# Tuning an antibody against lambda head decoration protein D

The target is bacteriophage lambda head decoration protein D, from Cetobacterium: MDKTLKTDNLFNGYIAPRVVKGVEVEAGTYLRGTAIGEVAGTFKQIGESTYEATTLYGIVANDVTLASKGKVEVYLSGEFNKEALNVKSGANVNDLVIPGRKIGIFIS

The starting antibody Fv, with its heavy (H:) and light (L:) chains each numbered sequentially, is: VH: QVQLVQSGAEVKKPGSSVKVSCKASGGSLSDYAVSWVRQAPGQGLEWMGGINRKHGMLNYAQKFQGRVTITADESTSTAYMELSSLRSEDTAVYYCARSPREIPFTELPYWGRGTLVTVSS VL: DIQMTQSPSTLSASVGDRVTITCRASEGIPYMLAWYQQKPGKAPKLLIYKADFLQSGVPSRFSGSRSGTEFTLTISSLQPDDFATYYCQQFYGFLYTFGGGTKVEIK

Computed backbone of the complex, before any changes:
């Protein structure tokens, strides 16, 4: 992550998150701010079948497009701008607030 | 480095109360969660409760609900734990511990030295 | 409250041994688990956080892992400095719970 401050709308309160982890996901496009859930060690966007808000694991750090199964970096903690978060159509970002607080992902 | 300075050892009679202080160096208390953990002689660690003012969180372990009061004074960067209706079983070392600056109510990298509270007749 | 069942309670080992300590959570706590080392008369020292992240200054012979609700602390080659009591601690949902502890003793 670049240490120089760049204005974007993902964070509330600090520029660089403390903890980032690479997780393996299926092919696809993952935008910065995409909410990722975990079920039995498998990671998918919140809103996919069985990946409800209560499965929240992390927030995608950087835009990436994957031609095949590969890794994306996710923030595991931090303070995030609700309006910058993405979930799959049919899910609601507001449902992430309570699960997020339980794992140190604070959304406002 | 972060230091957590706790008040000194105390000897108390059954039925009384004790209030242990924990003063943090560096930064505002609102940036941290402070937890209280006790350890009776020869026993394991037992979380009592914690406070984080930024997120409006004050939580107590069920075992201590009704007997423990945790507070914080932002102006002095000091957290307090008060335990009432003391019994001999409350004889223990009482630790304060602090979360990382950015992420309250997570792991506890910073610990005070502990305060021995002895409850005896 | 979420209960943490830690095993074994006491473990005898020799320098150079591989040591494995486990904690099982009574319900899901995703990766929200830490491991601490404590020596007599001292405050606990954080070793591992978020299940498998090594705290700064902790030797690389320590590692953590997670499988579902079961968490493992491994010391790959036990050193004299590692004879201590180890605790797991969950931090999911703003209520912390410690495991019962594992005392690692010299064989």
């Amino acid at each position: 992550m670049d240490k120089t401050l760049k204005t974007d709308n993902l964070f509330n309160g600090y520029i660089a998150p403390r903890v980032v982890k690479g997780v393996e996901v299926e092919a696809g496009t993952y935008l910065r701010g995409t909410a990722i859930g975990e079920v039995a060690g498998t990671f998918k966007q919140i809103g996919e079948s069985t990946y409800e808000a209560t499965t929240l694991y992390g927030i995608v750090a950087n835009d990436v497009t994957l031609a095949s199964k590969g890794k994306v970096e996710v923030y595991l903690s931090g303070e995030f701008n609700k309006e910058a978060l993405n979930v799959k159509s049919g899910a609601n970002v507001n449902d992430l607030v309570i699960p997020g607080r339980k794992i140190g992902i604070f959304i406002s | 480095q972060v230091q957590l300075v706790q008040s000194g050892a105390e000897v108390k009679k059954p039925g009384s109360s004790v209030k242990v202080s924990c003063k943090a160096s560096g930064g505002s208390l609102s940036d941290y969660a402070v937890s209280w953990v006790r350890q009776a002689p020869g026993q394991g660690l037992e979380w009592m409760g914690g406070i984080n003012r930024k997120h409006g969180m004050l939580n107590y372990a069920q075992k201590f609900q009704g007997r423990v009061t945790i507070t914080a004074d932002e102006s002095t960067s000091t957290a307090y734990m008060e335990l009432s209706s003391l019994r001999s079983e409350d004889t223990a070392v009482y630790y304060c511990a602090r979360s990382p600056r950015e992420i309250p109510f997570t792991e506890l990298p910073y610990w005070g030295r502990g305060t021995l509270v002895t409850v005896s007749s | 409250d979420i209960q943490m069942t830690q095993s074994p309670s006491t473990l005898s080992a020799s320098v150079g041994d591989r040591v494995t300590i486990t904690c099982r959570a009574s319900e899901g706590i995703p990766y929200m688990l830490a491991w601490y080392q404590q020596k007599p008369g001292k405050a606990p020292k954080l070793l591992i956080y978020k299940a498998d992240f090594l705290q700064s200054g902790v030797p690389s012979r320590f590692s953590g892992s997670r499988s579902g609700t079961e968490f493992t602390l491994t010391i790959s080659s036990l050193q004299p400095d590692d004879f201590a009591t180890y605790y797991c601690q969950q931090f999911y949902g703003f209520l912390y719970t410690f495991g019962g502890g594992t005392k690692v003793e010299i064989k």

Every structure here is computed, and every verdict on binding comes from those models rather than from measurement.

## Step 1: L:Y31M and L:D52K

The first swaps replace L:Tyr31 in CDR-L1 with methionine and reverse the charge of L:Asp52 in CDR-L2. The starting antibody has no reliable placement on the target, so neither has known contacts. The pair is predicted to be damaging. The variant's placement is also uncertain, leaving the cause open.

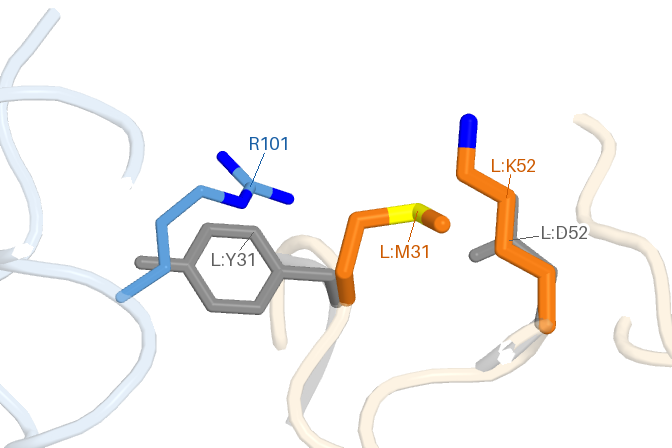
L:Y31M and L:D52K near the target's Arg101, with old side chains in gray, new ones in orange and target residues in blue. The close-ups each come from a single predicted structure, whose polar contacts are dashed; some don't hold up in repeat predictions, and the text doesn't count them.

## Step 2: H:P100K

In CDR-H3, rigid H:Pro100, with no known partner, becomes a flexible, positive lysine. The prediction is that this is damaging. No dependable pose emerges to explain why.

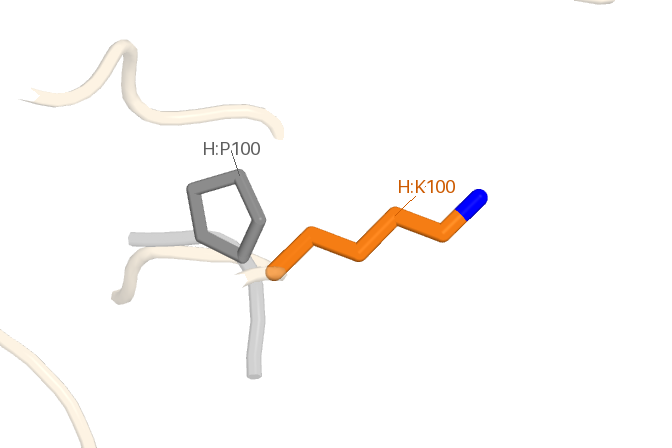
H:P100K, with no target residue near enough to draw.

## Step 3: L:Y49G and L:F53L

Framework L:Tyr49 loses its side chain, and L:Phe53 in CDR-L2 shrinks to leucine. Neither has established contacts. Removing both rings is predicted to be damaging, and the docking remains too vague to blame either swap.

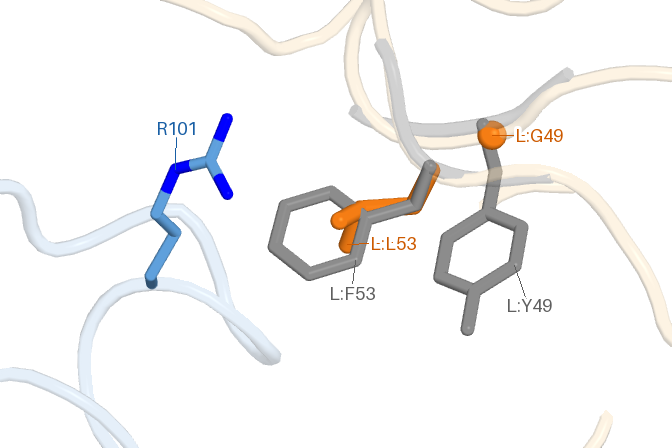
L:Y49G and L:F53L near the target's Arg101.

## Step 4: H:P100E and L:K50F

H:Pro100 now takes a negative charge, while L:Lys50 in CDR-L2 trades its positive one for a ring. Their original partners are unknown. This combination comes out as damaging in the prediction, again without a trustworthy pose. Both variants lacking the proline fare worse, so it may help shape its loop.

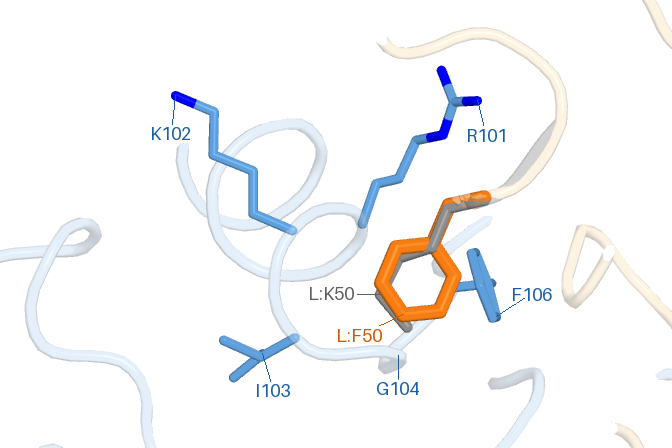
L:K50F beside the target's Arg101 to Gly104 and Phe106.

## Step 5: L:Y31L and L:F91R

L:Tyr31 becomes leucine and L:Phe91 in CDR-L3 becomes arginine, both without defined contacts beforehand. The swaps are predicted to be tolerated, with no real change. A pose does appear: L:Leu31 rests against the target's Tyr57, and L:Arg91 hydrogen-bonds to the backbone of the target's Lys102. Still, the starting antibody remains the best design so far.

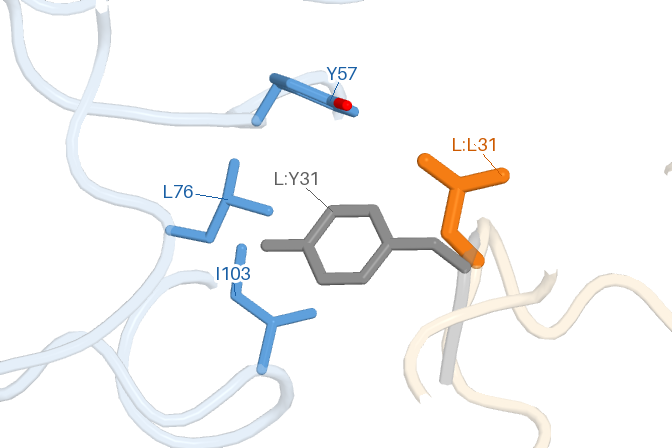
L:Y31L with the target's Tyr57, Leu76 and Ile103.

## Step 6: L:F53H and L:F94Y

Two phenylalanines with no assigned partners, L:Phe53 and CDR-L3's L:Phe94, receive more polar rings. The result is predicted to be damaging. With no settled placement, there are no contacts to account for it.

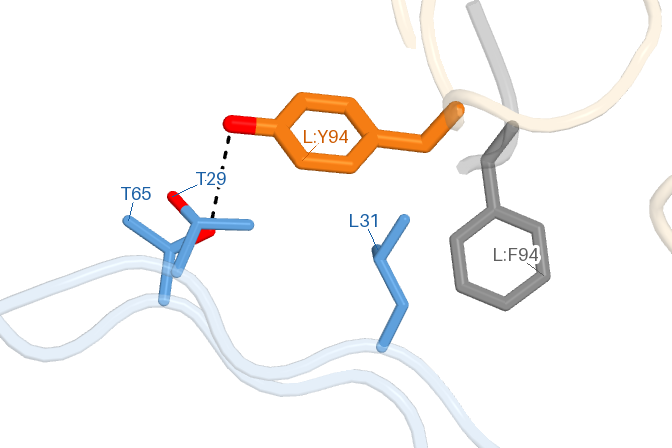
L:F94Y near the target's Thr29, Leu31 and Thr65.

## Step 7: H:P104F and L:F53K

H:Pro104 in CDR-H3 grows into phenylalanine, and L:Phe53 turns into lysine. Neither can yet be placed on the target. Modelling marks the pair as damaging and offers no firm pose from which to infer a reason.

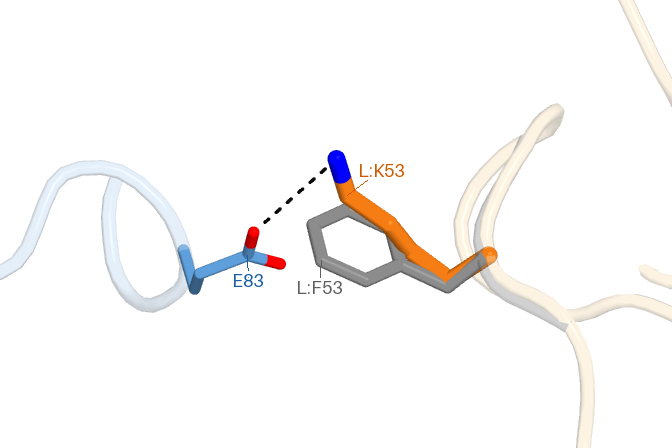
L:F53K near the target's Glu83.

## Step 8: L:Y31T and L:F53A

L:Tyr31 and L:Phe53, their partners still unknown, are cut down to threonine and alanine. The trimming is predicted to be damaging. Smaller side chains offer less surface to bury, but the unresolved docking cannot confirm that explanation.

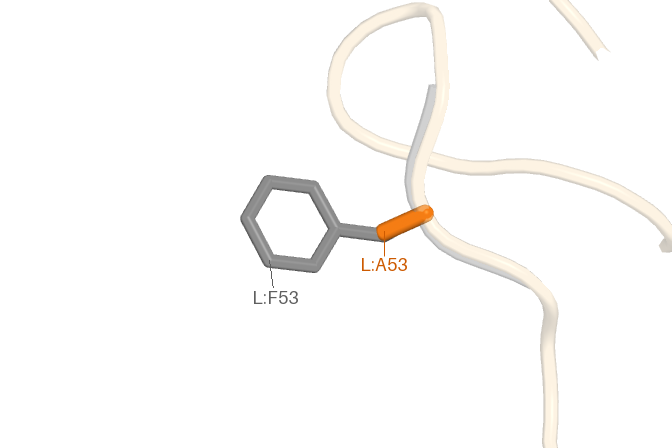
L:F53A, with no target residue within drawing range.

## Step 9: L:P30K

L:Pro30 in CDR-L1, which has no established contacts, becomes lysine. This swap is predicted to be advantageous, and it gives a new best design so far.

The antibody now adopts a definite pose. L:Lys30 hydrogen-bonds to the backbone of the target's Thr54 and Leu56 and lies against its Ile103. Lysine probably suits the spot because its amine can reach exposed carbonyl oxygens while its carbon stem covers a hydrophobic neighbor. Removing proline may also free the loop.

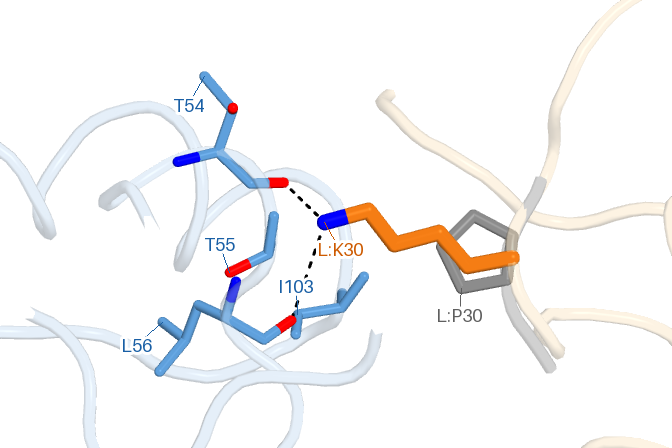
L:P30K with the target's Thr54, Thr55, Leu56 and Ile103.

## Step 10: L:M32Q and L:F53M

L:Met32 in CDR-L1 sits against the target's Ile103, while L:Phe53 covers its Val19, Val20, Lys21 and Leu76. Swapping in glutamine and methionine is predicted to be advantageous, and both carry forward.

L:Gln32 keeps the Ile103 contact and adds a hydrogen bond to that residue's backbone. L:Met53 touches only Lys21 and Leu76. Elsewhere, L:Tyr31 gains contact with the target's Glu38 but loses a bond to the Tyr57 backbone, and L:Lys50 leaves Val19. The added polar bond may help, though the swaps cannot be judged separately.

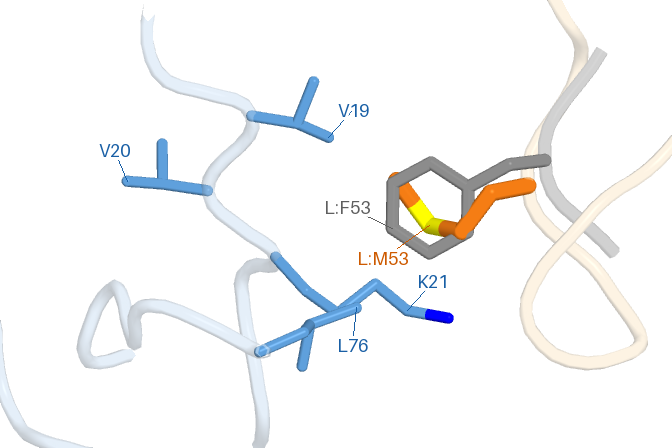
L:F53M with the target's Val19, Val20, Lys21 and Leu76.

## Step 11: H:T106Q and L:F91Q

H:Thr106 in CDR-H3 only grazes the target's Gly104, and L:Phe91 just brushes its Lys102. Glutamine at both sites proves advantageous in the prediction, so this becomes the best design so far.

H:Gln106 hydrogen-bonds to the Lys102 backbone and leans on Ile103, whereas L:Gln91 stays marginal. The backbone of H:His55 gains a bond to the target's Arg101. In exchange, L:Lys30 leaves Ile103, and L:Gln32 and L:Lys50 lose their bonds to the backbone of Ile103 and Leu76, respectively. Glutamine's longer reach at H:106 is a plausible cause, but it is not tested alone.

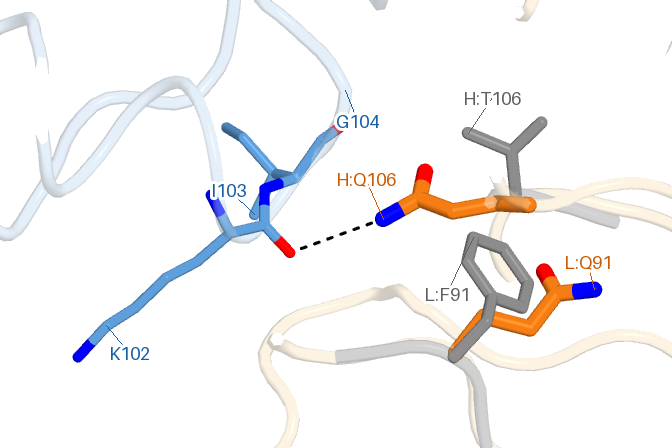
H:T106Q and L:F91Q with the target's Lys102, Ile103 and Gly104.

## Step 12: L:Y31N and L:Q32G

L:Tyr31 hydrogen-bonds to the target's Glu38 and nestles against both Glu38 and Tyr57, while L:Gln32 touches Ile103. Shrinking them to asparagine and glycine is predicted to be severely damaging. The model no longer places the antibody reliably, probably because CDR-L1 gives up two neighboring supports at once.

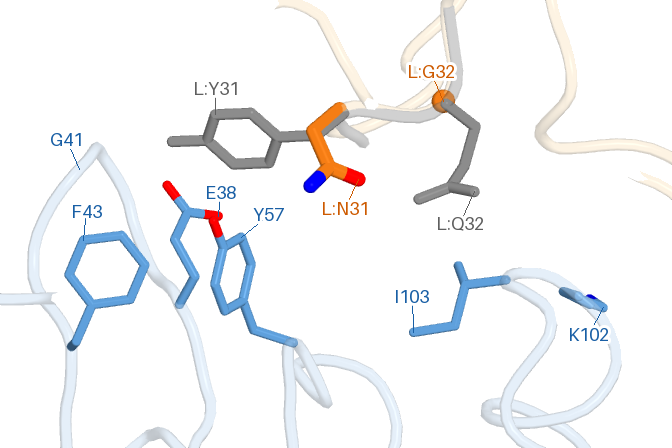
L:Y31N and L:Q32G overlaid on the earlier pose, with the target's Glu38, Tyr57 and Ile103.

## Step 13: H:F105L

H:Phe105 in CDR-H3 makes only glancing contact with the target's Phe106. Leucine here is predicted to be tolerated, with essentially no effect. It finds no consistent partner, which suggests the ring was contributing little. The swap is not kept.

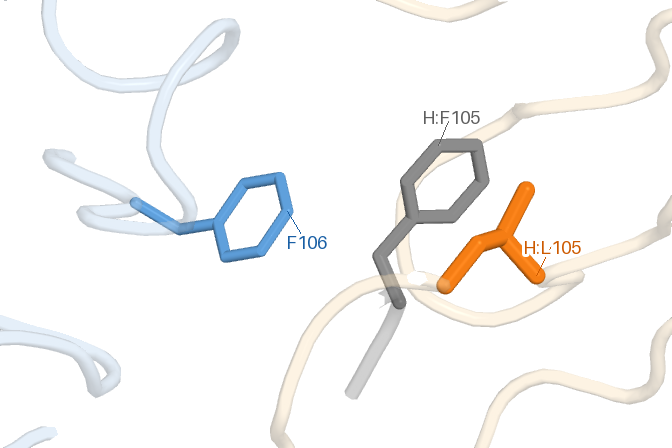
H:F105L beside the target's Phe106.

## Step 14: H:N52F and H:F105L

The same swap at lightly engaged H:Phe105 now accompanies a phenylalanine in place of H:Asn52, a CDR-H2 residue with no lasting target contact. Together they are predicted to be advantageous, and both join the best design so far.

H:Phe52 settles against the target's Phe106. H:Leu105 now contacts Phe106 and Gly78, and its backbone hydrogen-bonds to Ser77. L:Phe94 also reaches Phe106 and Gly104, and H:Gln106 meets Gly104. Since leucine alone changed little, the new ring probably drives the gain by building a hydrophobic cluster around Phe106, although it may need the leucine beside it.

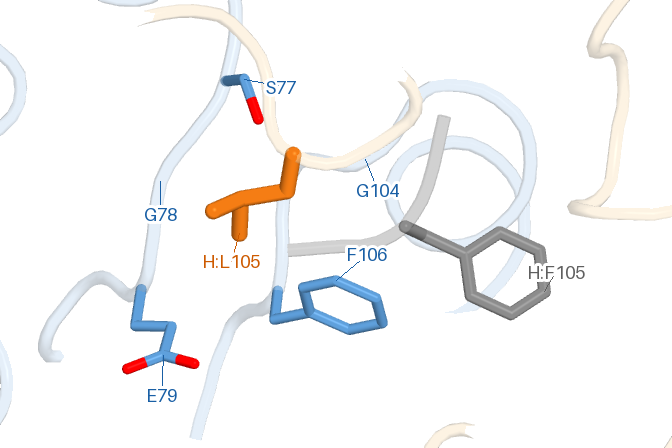
H:F105L with the target's Ser77, Gly78, Glu79, Gly104 and Phe106.

## Step 15: L:Q32R

L:Gln32, resting on the target's Ile103, becomes a longer, charged arginine. The predicted effect is highly damaging.

L:Arg32 still touches Ile103, but CDR-H3 suffers. H:Leu105 loses its hold on Ser77 and Gly78, and H:Gln106 loses its bond to the Lys102 backbone. Arginine's bulk, or its charge near the target's Arg101 and Lys102, may push the interface out of register.

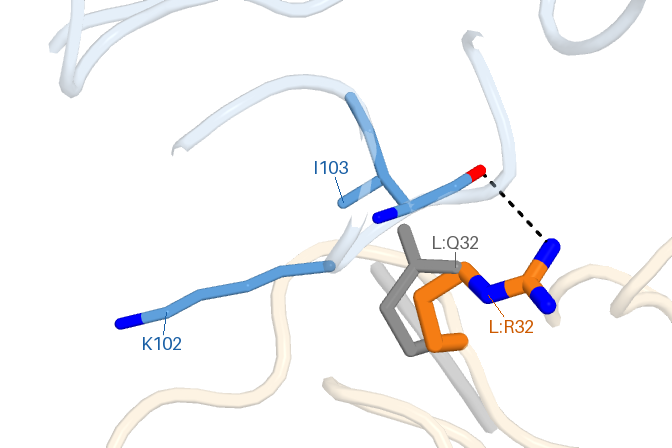
L:Q32R with the target's Lys102 and Ile103.

## Step 16: L:Y31F

This swap removes only the hydroxyl of L:Tyr31, which bonds to the target's Glu38 while the ring meets Glu38 and Tyr57. It is predicted to be tolerated, making little difference. L:Phe31 keeps both packing contacts without the hydrogen bond, so the ring seems to matter more than the hydroxyl. Tyrosine stays.

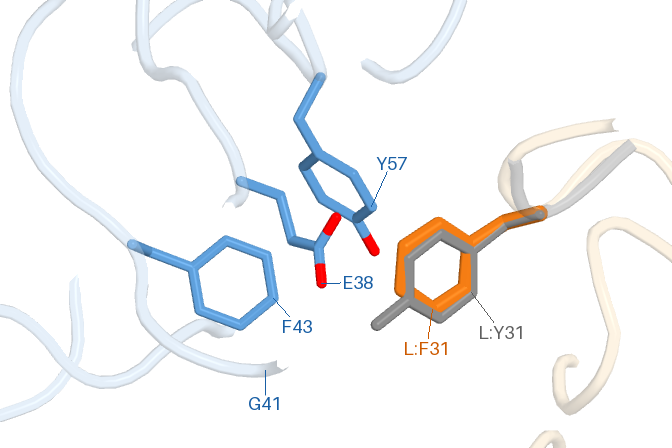
L:Y31F with the target's Glu38, Gly41, Phe43 and Tyr57.

## Step 17: L:Y31S and L:Y92G

L:Tyr31, against the target's Glu38 and Tyr57, becomes serine. L:Tyr92 in CDR-L3, against its Lys102 and Ile103, becomes glycine. These swaps are predicted to be very damaging, and the pose dissolves into uncertainty. Losing two broad packing surfaces is the likely cause, though their shares are unknown.

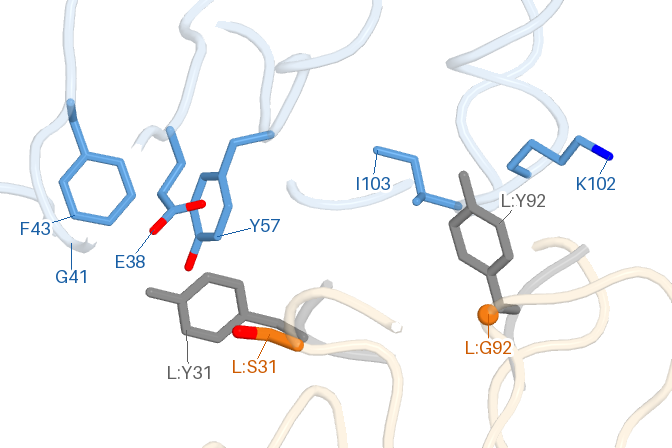
L:Y31S and L:Y92G overlaid on the earlier pose, with the target's Glu38, Tyr57, Lys102 and Ile103.

## Step 18: H:E102F and L:Y31L

H:Glu102 in CDR-H3 shares a backbone-to-backbone hydrogen bond with the target's Arg18, and L:Tyr31 engages Glu38 and Tyr57. Replacing them with phenylalanine and leucine is predicted to be strongly damaging.

H:Phe102 lies on the target's Tyr14 and Ala16 without the Arg18 bond, L:Leu31 retains only Tyr57, and H:Pro104 leaves Ser77. New contacts form between H:Ile103 and Pro17, H:Gln106 and the Gly104 backbone, and L:Lys30 and Ile103, but apparently they do not compensate. Leucine at L:31 was part of a tolerated pair in step 5, on a different background, so either swap could be responsible.

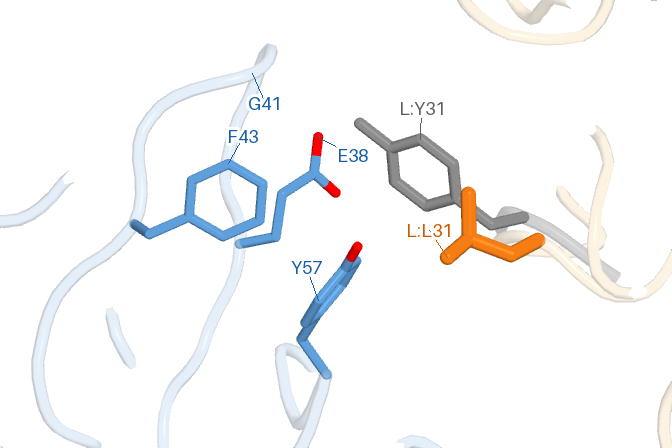
L:Y31L with the target's Glu38, Gly41, Phe43 and Tyr57.

## What this target wants

The best design overall comes from step 14 and carries H:N52F, H:F105L, H:T106Q, L:P30K, L:M32Q, L:F53M and L:F91Q. It has a confidently modelled interface and is predicted to bind far better than the start.

Its sequence is: VH: QVQLVQSGAEVKKPGSSVKVSCKASGGSLSDYAVSWVRQAPGQGLEWMGGIFRKHGMLNYAQKFQGRVTITADESTSTAYMELSSLRSEDTAVYYCARSPREIPLQELPYWGRGTLVTVSS VL: DIQMTQSPSTLSASVGDRVTITCRASEGIKYQLAWYQQKPGKAPKLLIYKADMLQSGVPSRFSGSRSGTEFTLTISSLQPDDFATYYCQQQYGFLYTFGGGTKVEIK

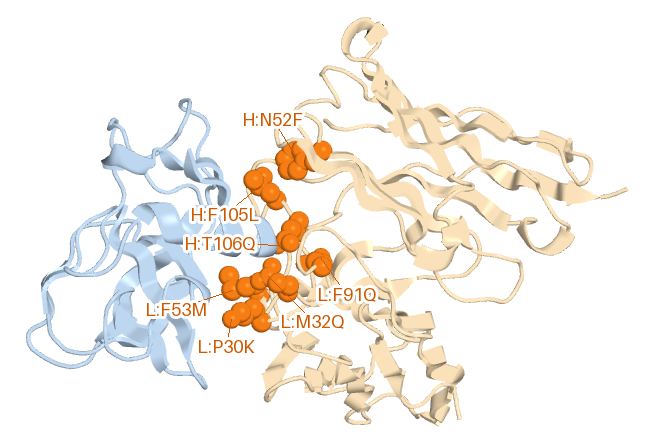
The final complex, with the target in pale blue, the binder in pale orange and side chains that differ from the start as orange spheres.

The predictions favor covering the target's stretch from Arg101 to Phe106. Its Phe106 takes hydrophobic partners: H:Phe52, H:Met57, H:Leu105 and L:Phe94. Its Ile103 is enclosed by L:Tyr92 and by neutral glutamines at L:32 and H:106.

They also favor hydrogen bonds to exposed target backbone, from L:Lys30 to Thr54, L:Lys50 to Ile103, and H:Gln106 and L:Gly93 to Lys102. An aromatic ring at L:31 suits the target's Glu38 and Tyr57, with the hydroxyl optional. Opposite charges complete the model, though none is tested alone: H:Lys54 with Glu79, L:Asp52 with Lys21, and L:Arg66 with Glu38.

The clearest thing to avoid is arginine at L:32. The predictions also disfavor shrinking L:Tyr31 together with L:Gln32 or L:Tyr92, and pairing leucine at L:31 with phenylalanine at H:102, which forfeits the contacts to Glu38 and Arg18.